# Substitutions in a minibinder against a Streptomyces response regulator

The starting design is an 89-residue helical minibinder that rests its first and third helices against a response regulator from Streptomyces.

Target sequence: MDEKPHPRRSGKSVRVLLAEEQGTSGGLALLLGLEADMTVVAQVAASDAIIDSALVTRPDVALLDCELPGLGGPEAAALLRDEVPDCRVLILTTYARPGALRRAMEAGAAGFLVKDGPVEELADSIRRVLRGETVVDPALAAAAARTEPSPPDVRAARREGSAPG

Starting design: SERRKLIRVARQFLDIAEEVAREARRKGVLAVEVIREDAPPSLYRAYLKFYERLRRLDEEAHEAFERAFESKGDPSELEEIRRRVDELE

Predicted starting complex, target first:
Amino acid sequence: MDEKPHPRRSGKSVRVLLAEEQGTSGGLALLLGLEADMTVVAQVAASDAIIDSALVTRPDVALLDCELPGLGGPEAAALLRDEVPDCRVLILTTYARPGALRRAMEAGAAGFLVKDGPVEELADSIRRVLRGETVVDPALAAAAARTEPSPPDVRAARREGSAPG
Amino acid sequence: SERRKLIRVARQFLDIAEEVAREARRKGVLAVEVIREDAPPSLYRAYLKFYERLRRLDEEAHEAFERAFESKGDPSELEEIRRRVDELE
């Protein structure tokens, strides 16, 4: 009886699925491929190819353009969550519409980033997400905060001890 | 390996170079200007990073890529790149 396959710790390359309309002509796949610890294993240009591609290539992370033809990025993220739960999802956008961050997070995305940012920051975000962090570009987080009323501030509960220790 | 990853990227970049060269010929401009002016910024950054890494791997291949992108899409320069990338393997 074999217990289970032992993981490949050192030398393991992060497997990236890239879903964006421009494909290889956008350059992002090339930039990520130059990172020593990453390999782009799939590139798709439409949302209807994302799930099948992810099932075939089994990526560790999917980078989804928020404005893919067909389903939007958040909708594709929700499908990946249900069908390929081991794949973390980062949504990329050039523009944050009101409520876009909320929809991305509700869909199970682990990150919400500006598409045109430095590739080094994207690569670092991929690594952080795979370590269990949630990554949101501060500018997109600030824009999302302006479109929602703050939740009511729950005043400190009277349960704070007033008795000295 | 690092070498094998760079060769794979070089092949992908060669495919992009062919598209860029066609645009450069159509517009009558240098191929590097097509990348800088018409391509997404990430492609131009990829071009610069790729050149830095390629020079360390094989200076002659680096020079061939540079010559092709400093041409107006000359097909013979692209044929030279393809030959040198094939030799890297």

In binder helix 1, Val9 lies against target Gly33 and Leu34, while Gln12, Phe13 and Ile16 gather around target Leu30. In binder helix 3, Ala46 meets target Leu30 and Leu31, and Lys49 forms a salt bridge with target Glu120. Hydrogen bonds to the target's backbone border this hydrophobic patch.

Structures and outcomes alike are computer predictions from a model of the interface, not measurements. Each trial is compared with the template, the best design up to that point.

## Trial 1: E2R and K5R

Together, E2R and K5R reduce predicted binding. In binder helix 1, Glu2 has no lasting target contact, whereas Lys5 touches target Ala36 and hydrogen-bonds to target Thr39 and the Met38 backbone. The variant cannot be placed reliably. Arginine keeps the charge, but its broader tip may fit this site poorly, although neither substitution is tested alone. Both are dropped.

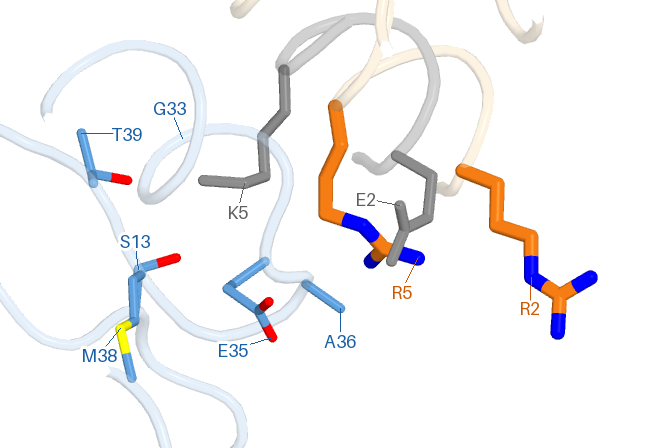
K5R and E2R with target residues including Ala36, Met38 and Thr39; old side chains are gray, new ones orange and target residues blue. Only one of the repeated predictions is pictured each time, with dashes for its possible hydrogen bonds; some don't hold up in repeat predictions, and the text doesn't count them.

## Trial 2: E2F and L6M

With E2F and L6M, predicted binding is essentially unchanged. Binder position 2 still has no steady partner, and methionine at position 6 only grazes target Leu34, as leucine does. Binder Ser42 gains a contact with target Gly27, without evident benefit. Neither new side chain appears to bury much more of the target, and the template stays.

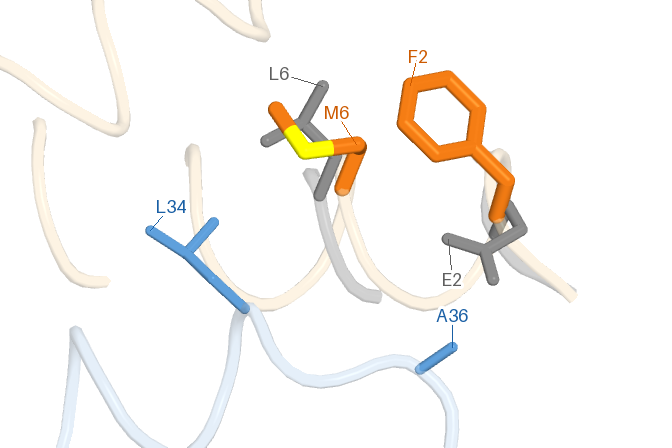
L6M and E2F, shown with target Leu34 and Ala36.

## Trial 3: R8Q and P40S

The pair R8Q and P40S is expected to hurt. Binder Arg8, in helix 1, makes no sustained target contact, while the binder's loop residue Pro40 rests on target Gly26. The variant's position is uncertain. Serine may loosen the loop leading into helix 3, but the loss of arginine's charge could also matter. Neither is kept.

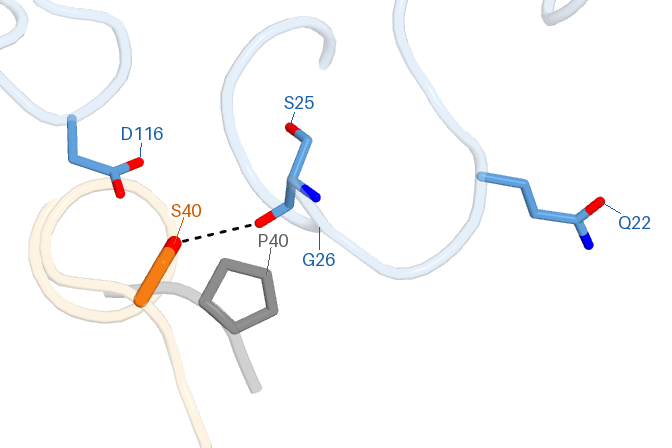
P40S with target Gln22, Ser25, Gly26 and Asp116.

## Trial 4: V9L

The V9L variant is expected to be a weaker binder. Binder Val9 sits against target Gly33 and Leu34, and with leucine there the model finds no dependable arrangement. The longer side chain may be hard to accommodate in this particular template, though no contacts are available to confirm that. The template keeps valine.

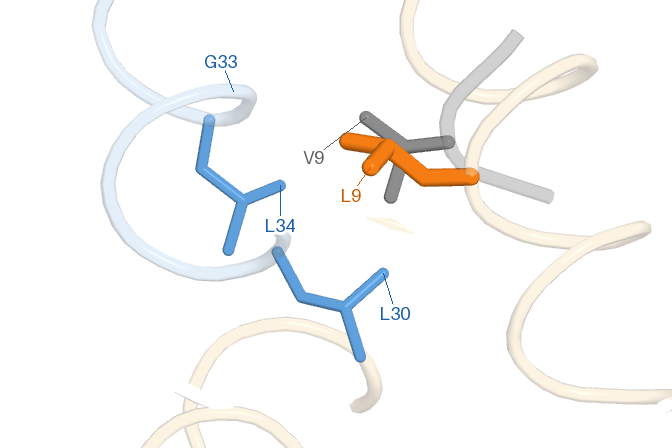
V9L beside target Leu30, Gly33 and Leu34.

## Trial 5: L6F

L6F alone reduces predicted binding. Binder Leu6 lies just within reach of target Leu34, and the phenylalanine variant has no well-defined placement. Since flexible methionine is tolerated in trial 2, a rigid ring may be harder to seat in the present surroundings. The substitution is set aside.

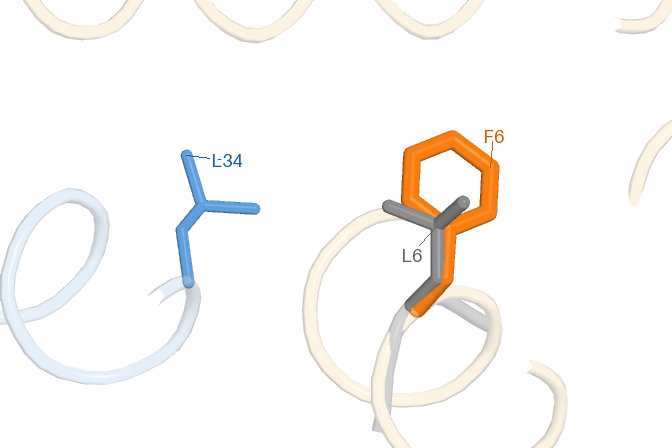
L6F next to target Leu34.

## Trial 6: L43Y and R53T

Predicted binding is greatly reduced by L43Y with R53T. Both lie in binder helix 3, where Leu43 touches target Gly27 and shares a backbone hydrogen bond with target Gly26, and Arg53 bonds to the backbone of target Leu34. How the variant sits is unresolved. Tyrosine may crowd the glycines, and threonine is probably too short to replace arginine's bond, but the effects cannot be separated. Both are discarded.

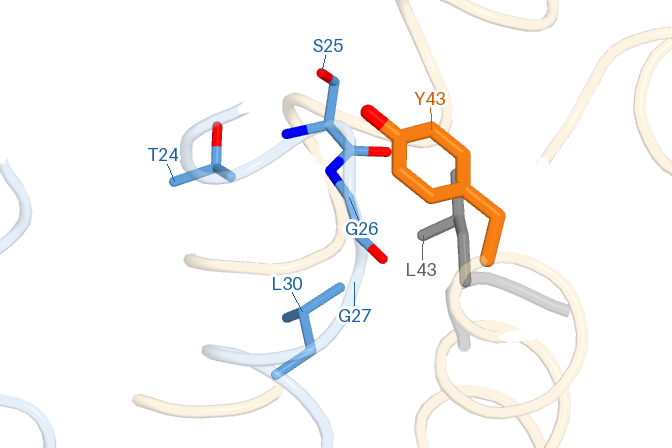
L43Y, with the variant laid onto the earlier design's pose, near target Gly26, Gly27 and Leu30.

## Trial 7: L43M and F50T

Combining L43M and F50T is expected to hurt badly. In the template, binder Leu43 meets target Gly27, and binder Phe50 brushes target Leu34. No trustworthy complex emerges for the variant. Methionine may fit the glycine stretch less well, or exchanging a large ring for a small polar group may weaken the packing around helix 3. The template is retained.

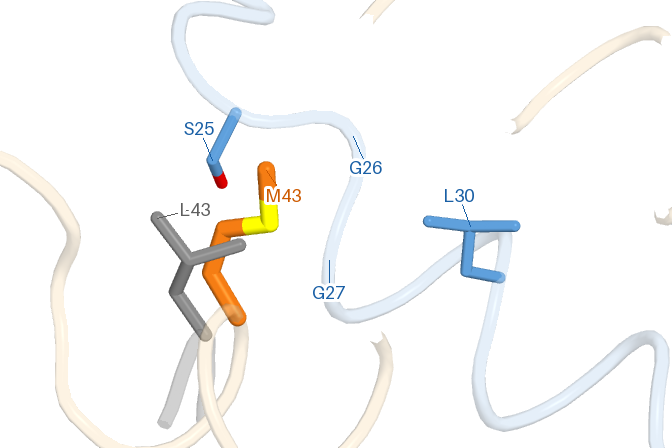
L43M with target Ser25, Gly26, Gly27 and Leu30.

## Trial 8: R45Q

R45Q improves predicted binding. Arg45, in binder helix 3, lies on target Leu31 and hydrogen-bonds to the backbone of target Gly117. Glutamine preserves both interactions and adds a bond to the backbone of target Val119. Its amide can both donate and accept hydrogen bonds, which may suit this exposed backbone better than arginine, a donor only.

Elsewhere, binder Ile16 reaches target Gly23 and binder Glu19 touches and bonds to target Thr24, while binder Ser42 loses its bond to target Gly26. This variant becomes the template.

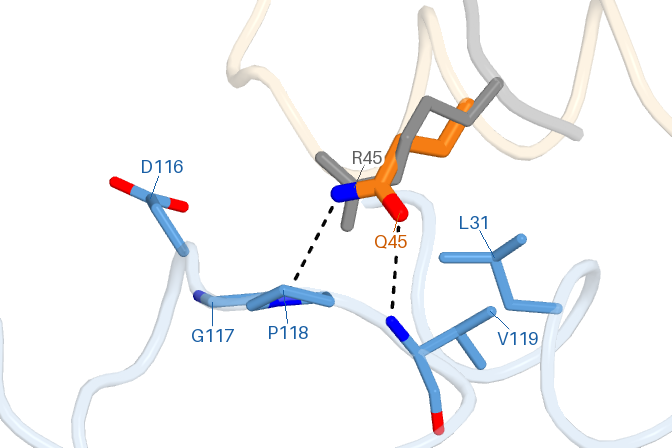
R45Q among target Leu31, Gly117, Pro118 and Val119.

## Trial 9: K5Q and A46M

With K5Q and A46M, the design is expected to be a much weaker binder. Binder Lys5 contacts target Ala36 and bonds to the Met38 backbone, and binder Ala46 fits against target Leu30 and Leu31. The model cannot settle on a position for the variant. Methionine may overfill alanine's space, while glutamine lacks lysine's charge and reach. Either could be responsible, and neither is carried forward.

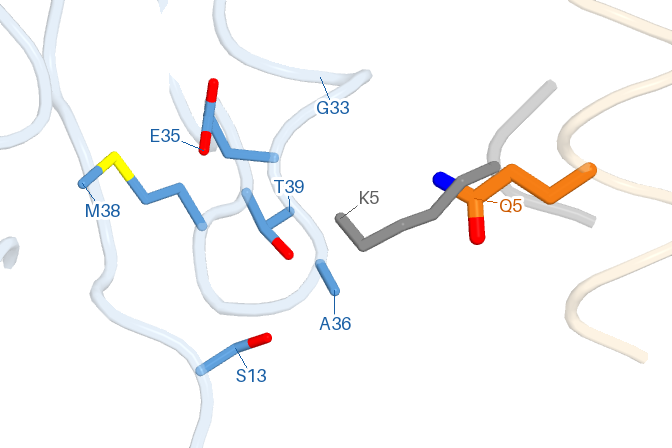
K5Q with target Gly33, Glu35, Ala36, Met38 and Thr39.

## Trial 10: K72G

K72G sharply reduces predicted binding. Lys72 lies in a binder loop away from the target, so its contacts do not explain why the variant lacks a reliable placement. Glycine's flexibility might destabilize the fold that supports the binding helices. Lysine stays.

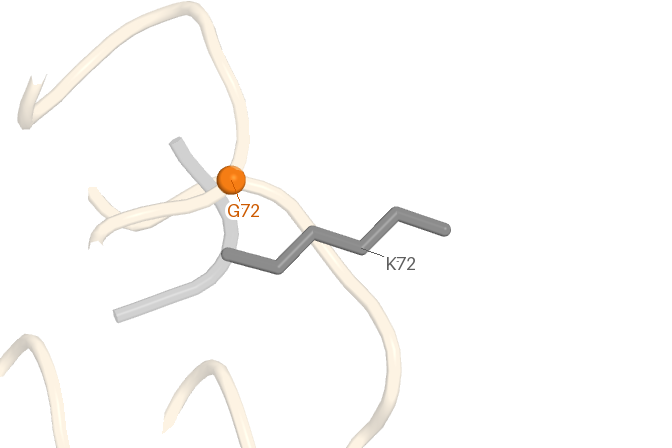
K72G, with the variant laid onto the earlier design's pose and no target residue close enough to draw.

## Trial 11: A39H and I81L

A39H together with I81L is expected to help. In the binder loop before helix 3, Ala39 skims target Thr24, and histidine instead skims target Gly23. Position 81, in binder helix 5, has no steady target contact with either side chain. Binder Val9 loses target Gly33, and binder Ile16 loses target Gly23 and Leu30. These contacts do not account for the gain, and neither substitution can be credited alone. Both enter the template.

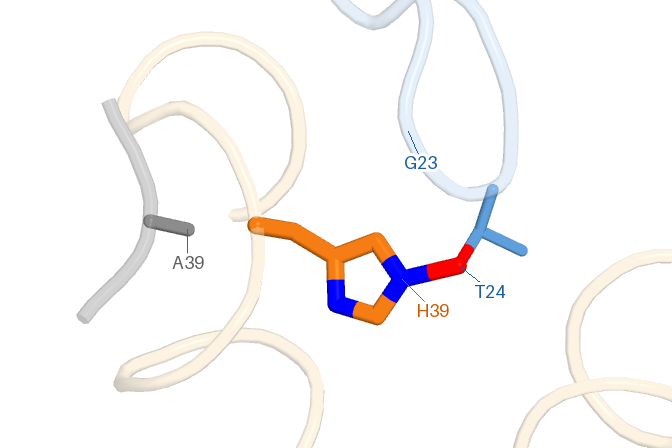
A39H near target Gly23 and Thr24.

## Trial 12: L6F and E89A

Predicted binding is greatly improved by L6F with E89A. Where binder Leu6 only grazes target Leu34, phenylalanine now lies firmly against it. Position 89, the binder's C-terminus, remains without a steady partner. Binder Val9 regains target Gly33, and binder Ile16 meets target Gly26 and Leu30. Binder Lys5, Gln12 and Lys49 lose contact with target Ala36, Leu30 and Val119, respectively.

Fuller burial of target Leu34 is a plausible contributor. However, L6F alone is expected to hurt in trial 5, so any benefit from the ring seems to depend on E89A or on the substitutions adopted since. Both changes are carried forward.

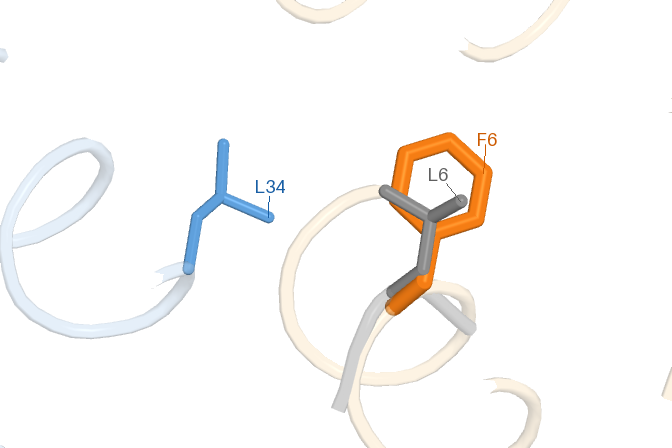
L6F shown with target Leu34.

## Trial 13: Q45E

Q45E makes little difference to predicted binding. Glutamate keeps the binder's contact with target Leu31, but loses the backbone bonds to target Gly117 and Val119 and brings a like charge near target Glu120. Binder Pro41 also leaves target Asp116. The contacts do not explain the neutral result, which suggests that glutamine's hydrogen bonds are not essential in this template. Gln45 is retained.

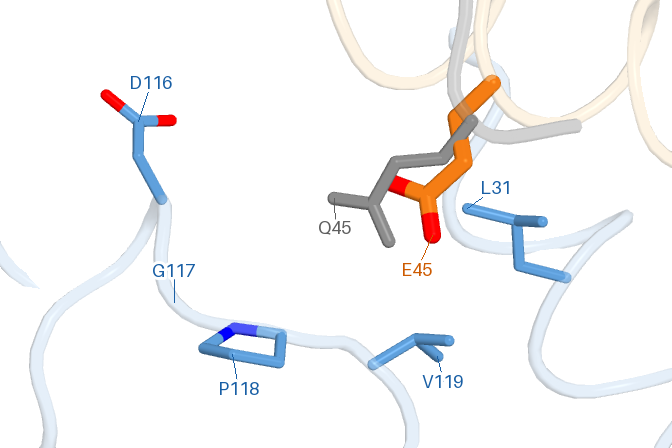
Q45E with target Leu31, Asp116, Gly117 and Val119.

## Trial 14: V9L

On the current template, V9L is expected to give a stronger binder. Leucine touches the same target residues as valine, Leu30, Gly33 and Leu34, and may fill the space between them more completely. Binder Lys5 gains contact with target Gly33, while binder Ile16 loses target Gly26 and Leu30. The opposite outcome in trial 4 implies that the intervening substitutions, perhaps including nearby Phe6, alter what fits here. Leu9 joins the template.

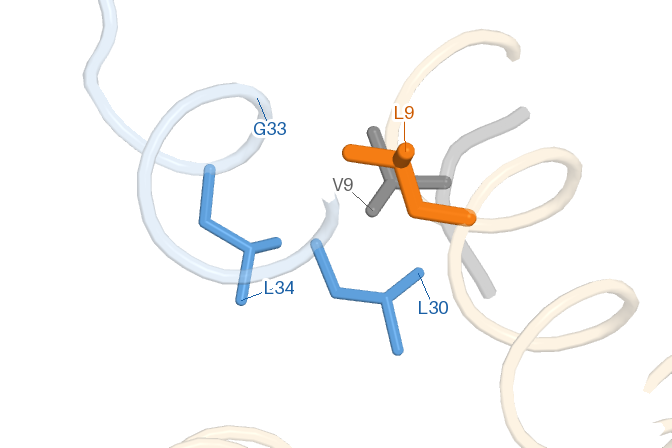
V9L among target Leu30, Gly33 and Leu34.

## Trial 15: F13V

F13V is expected to hurt severely. At this position in binder helix 1, valine still touches target Leu30, but offers much less hydrophobic surface than phenylalanine. Binder Phe6 also loses its packing against target Leu34, and binder Gln45 its bond to target Gly117. The ring may therefore help seat both helices. Phe13 is kept.

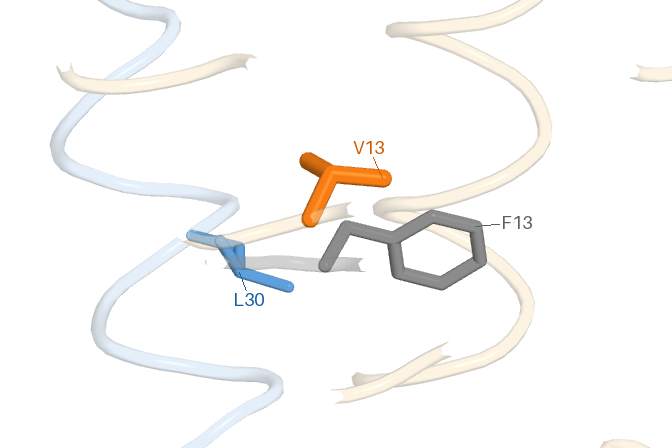
F13V beside target Leu30.

## Trial 16: L43H

Predicted binding is reduced with L43H. Binder Leu43 rests against target Gly27, whereas histidine makes only glancing contact with target Ser25 and Gly27. Target Leu30 gains binder Gln12 as a partner but loses binder Ala46. The flat, more polar ring probably fits this stretch less closely and may shift helix 3. The template keeps leucine.

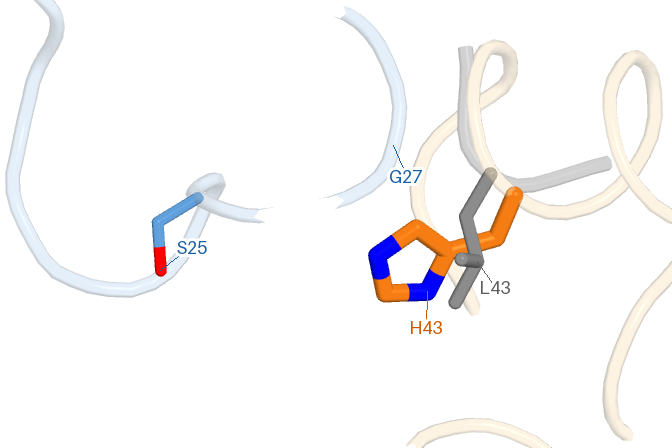
L43H near target Ser25 and Gly27.

## The resulting design: L6F, V9L, A39H, R45Q, I81L and E89A

The best design overall comes from trial 14. Its interface is modelled with confidence, and its predicted binding is greatly improved over the start.

Final design: SERRKFIRLARQFLDIAEEVAREARRKGVLAVEVIREDHPPSLYQAYLKFYERLRRLDEEAHEAFERAFESKGDPSELEELRRRVDELA

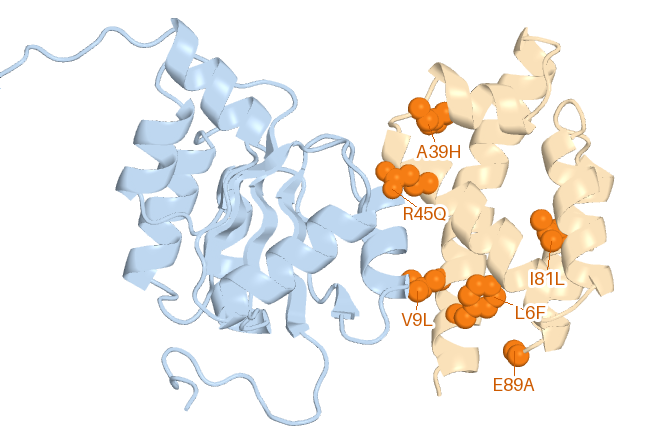
The whole final complex, with the target pale blue, the binder pale orange and side chains that differ from the start as orange spheres.

The predictions favor hydrophobic cover over target Leu30, Leu31 and Leu34. Binder Phe6, Leu9 and Phe13 supply it from helix 1, and Ala46 and Phe50 from helix 3, with Leu43 against target Gly27. Single substitutions support a large ring over valine at position 13 and leucine over histidine at 43. The larger side chains at 6 and 9 are favored only in the later templates, so their value depends on context.

Around this patch, the favored design uses polar side chains. Binder Lys5 bonds to the target backbone at Gly33, Glu35 and Met38, binder Ser42 at Leu28 and binder Arg53 at Leu34, while binder Lys49 pairs with target Glu120. At binder position 45, glutamine is preferred to arginine, and glutamate does about as well as glutamine in a later template.

The predictions argue against shrinking binder Phe13 to valine, placing histidine at 43 or putting glycine at the distant loop position 72. Replacing binder Lys5, Pro40, Ala46, Phe50 or Arg53 also looks unfavorable, though that evidence comes only from paired substitutions.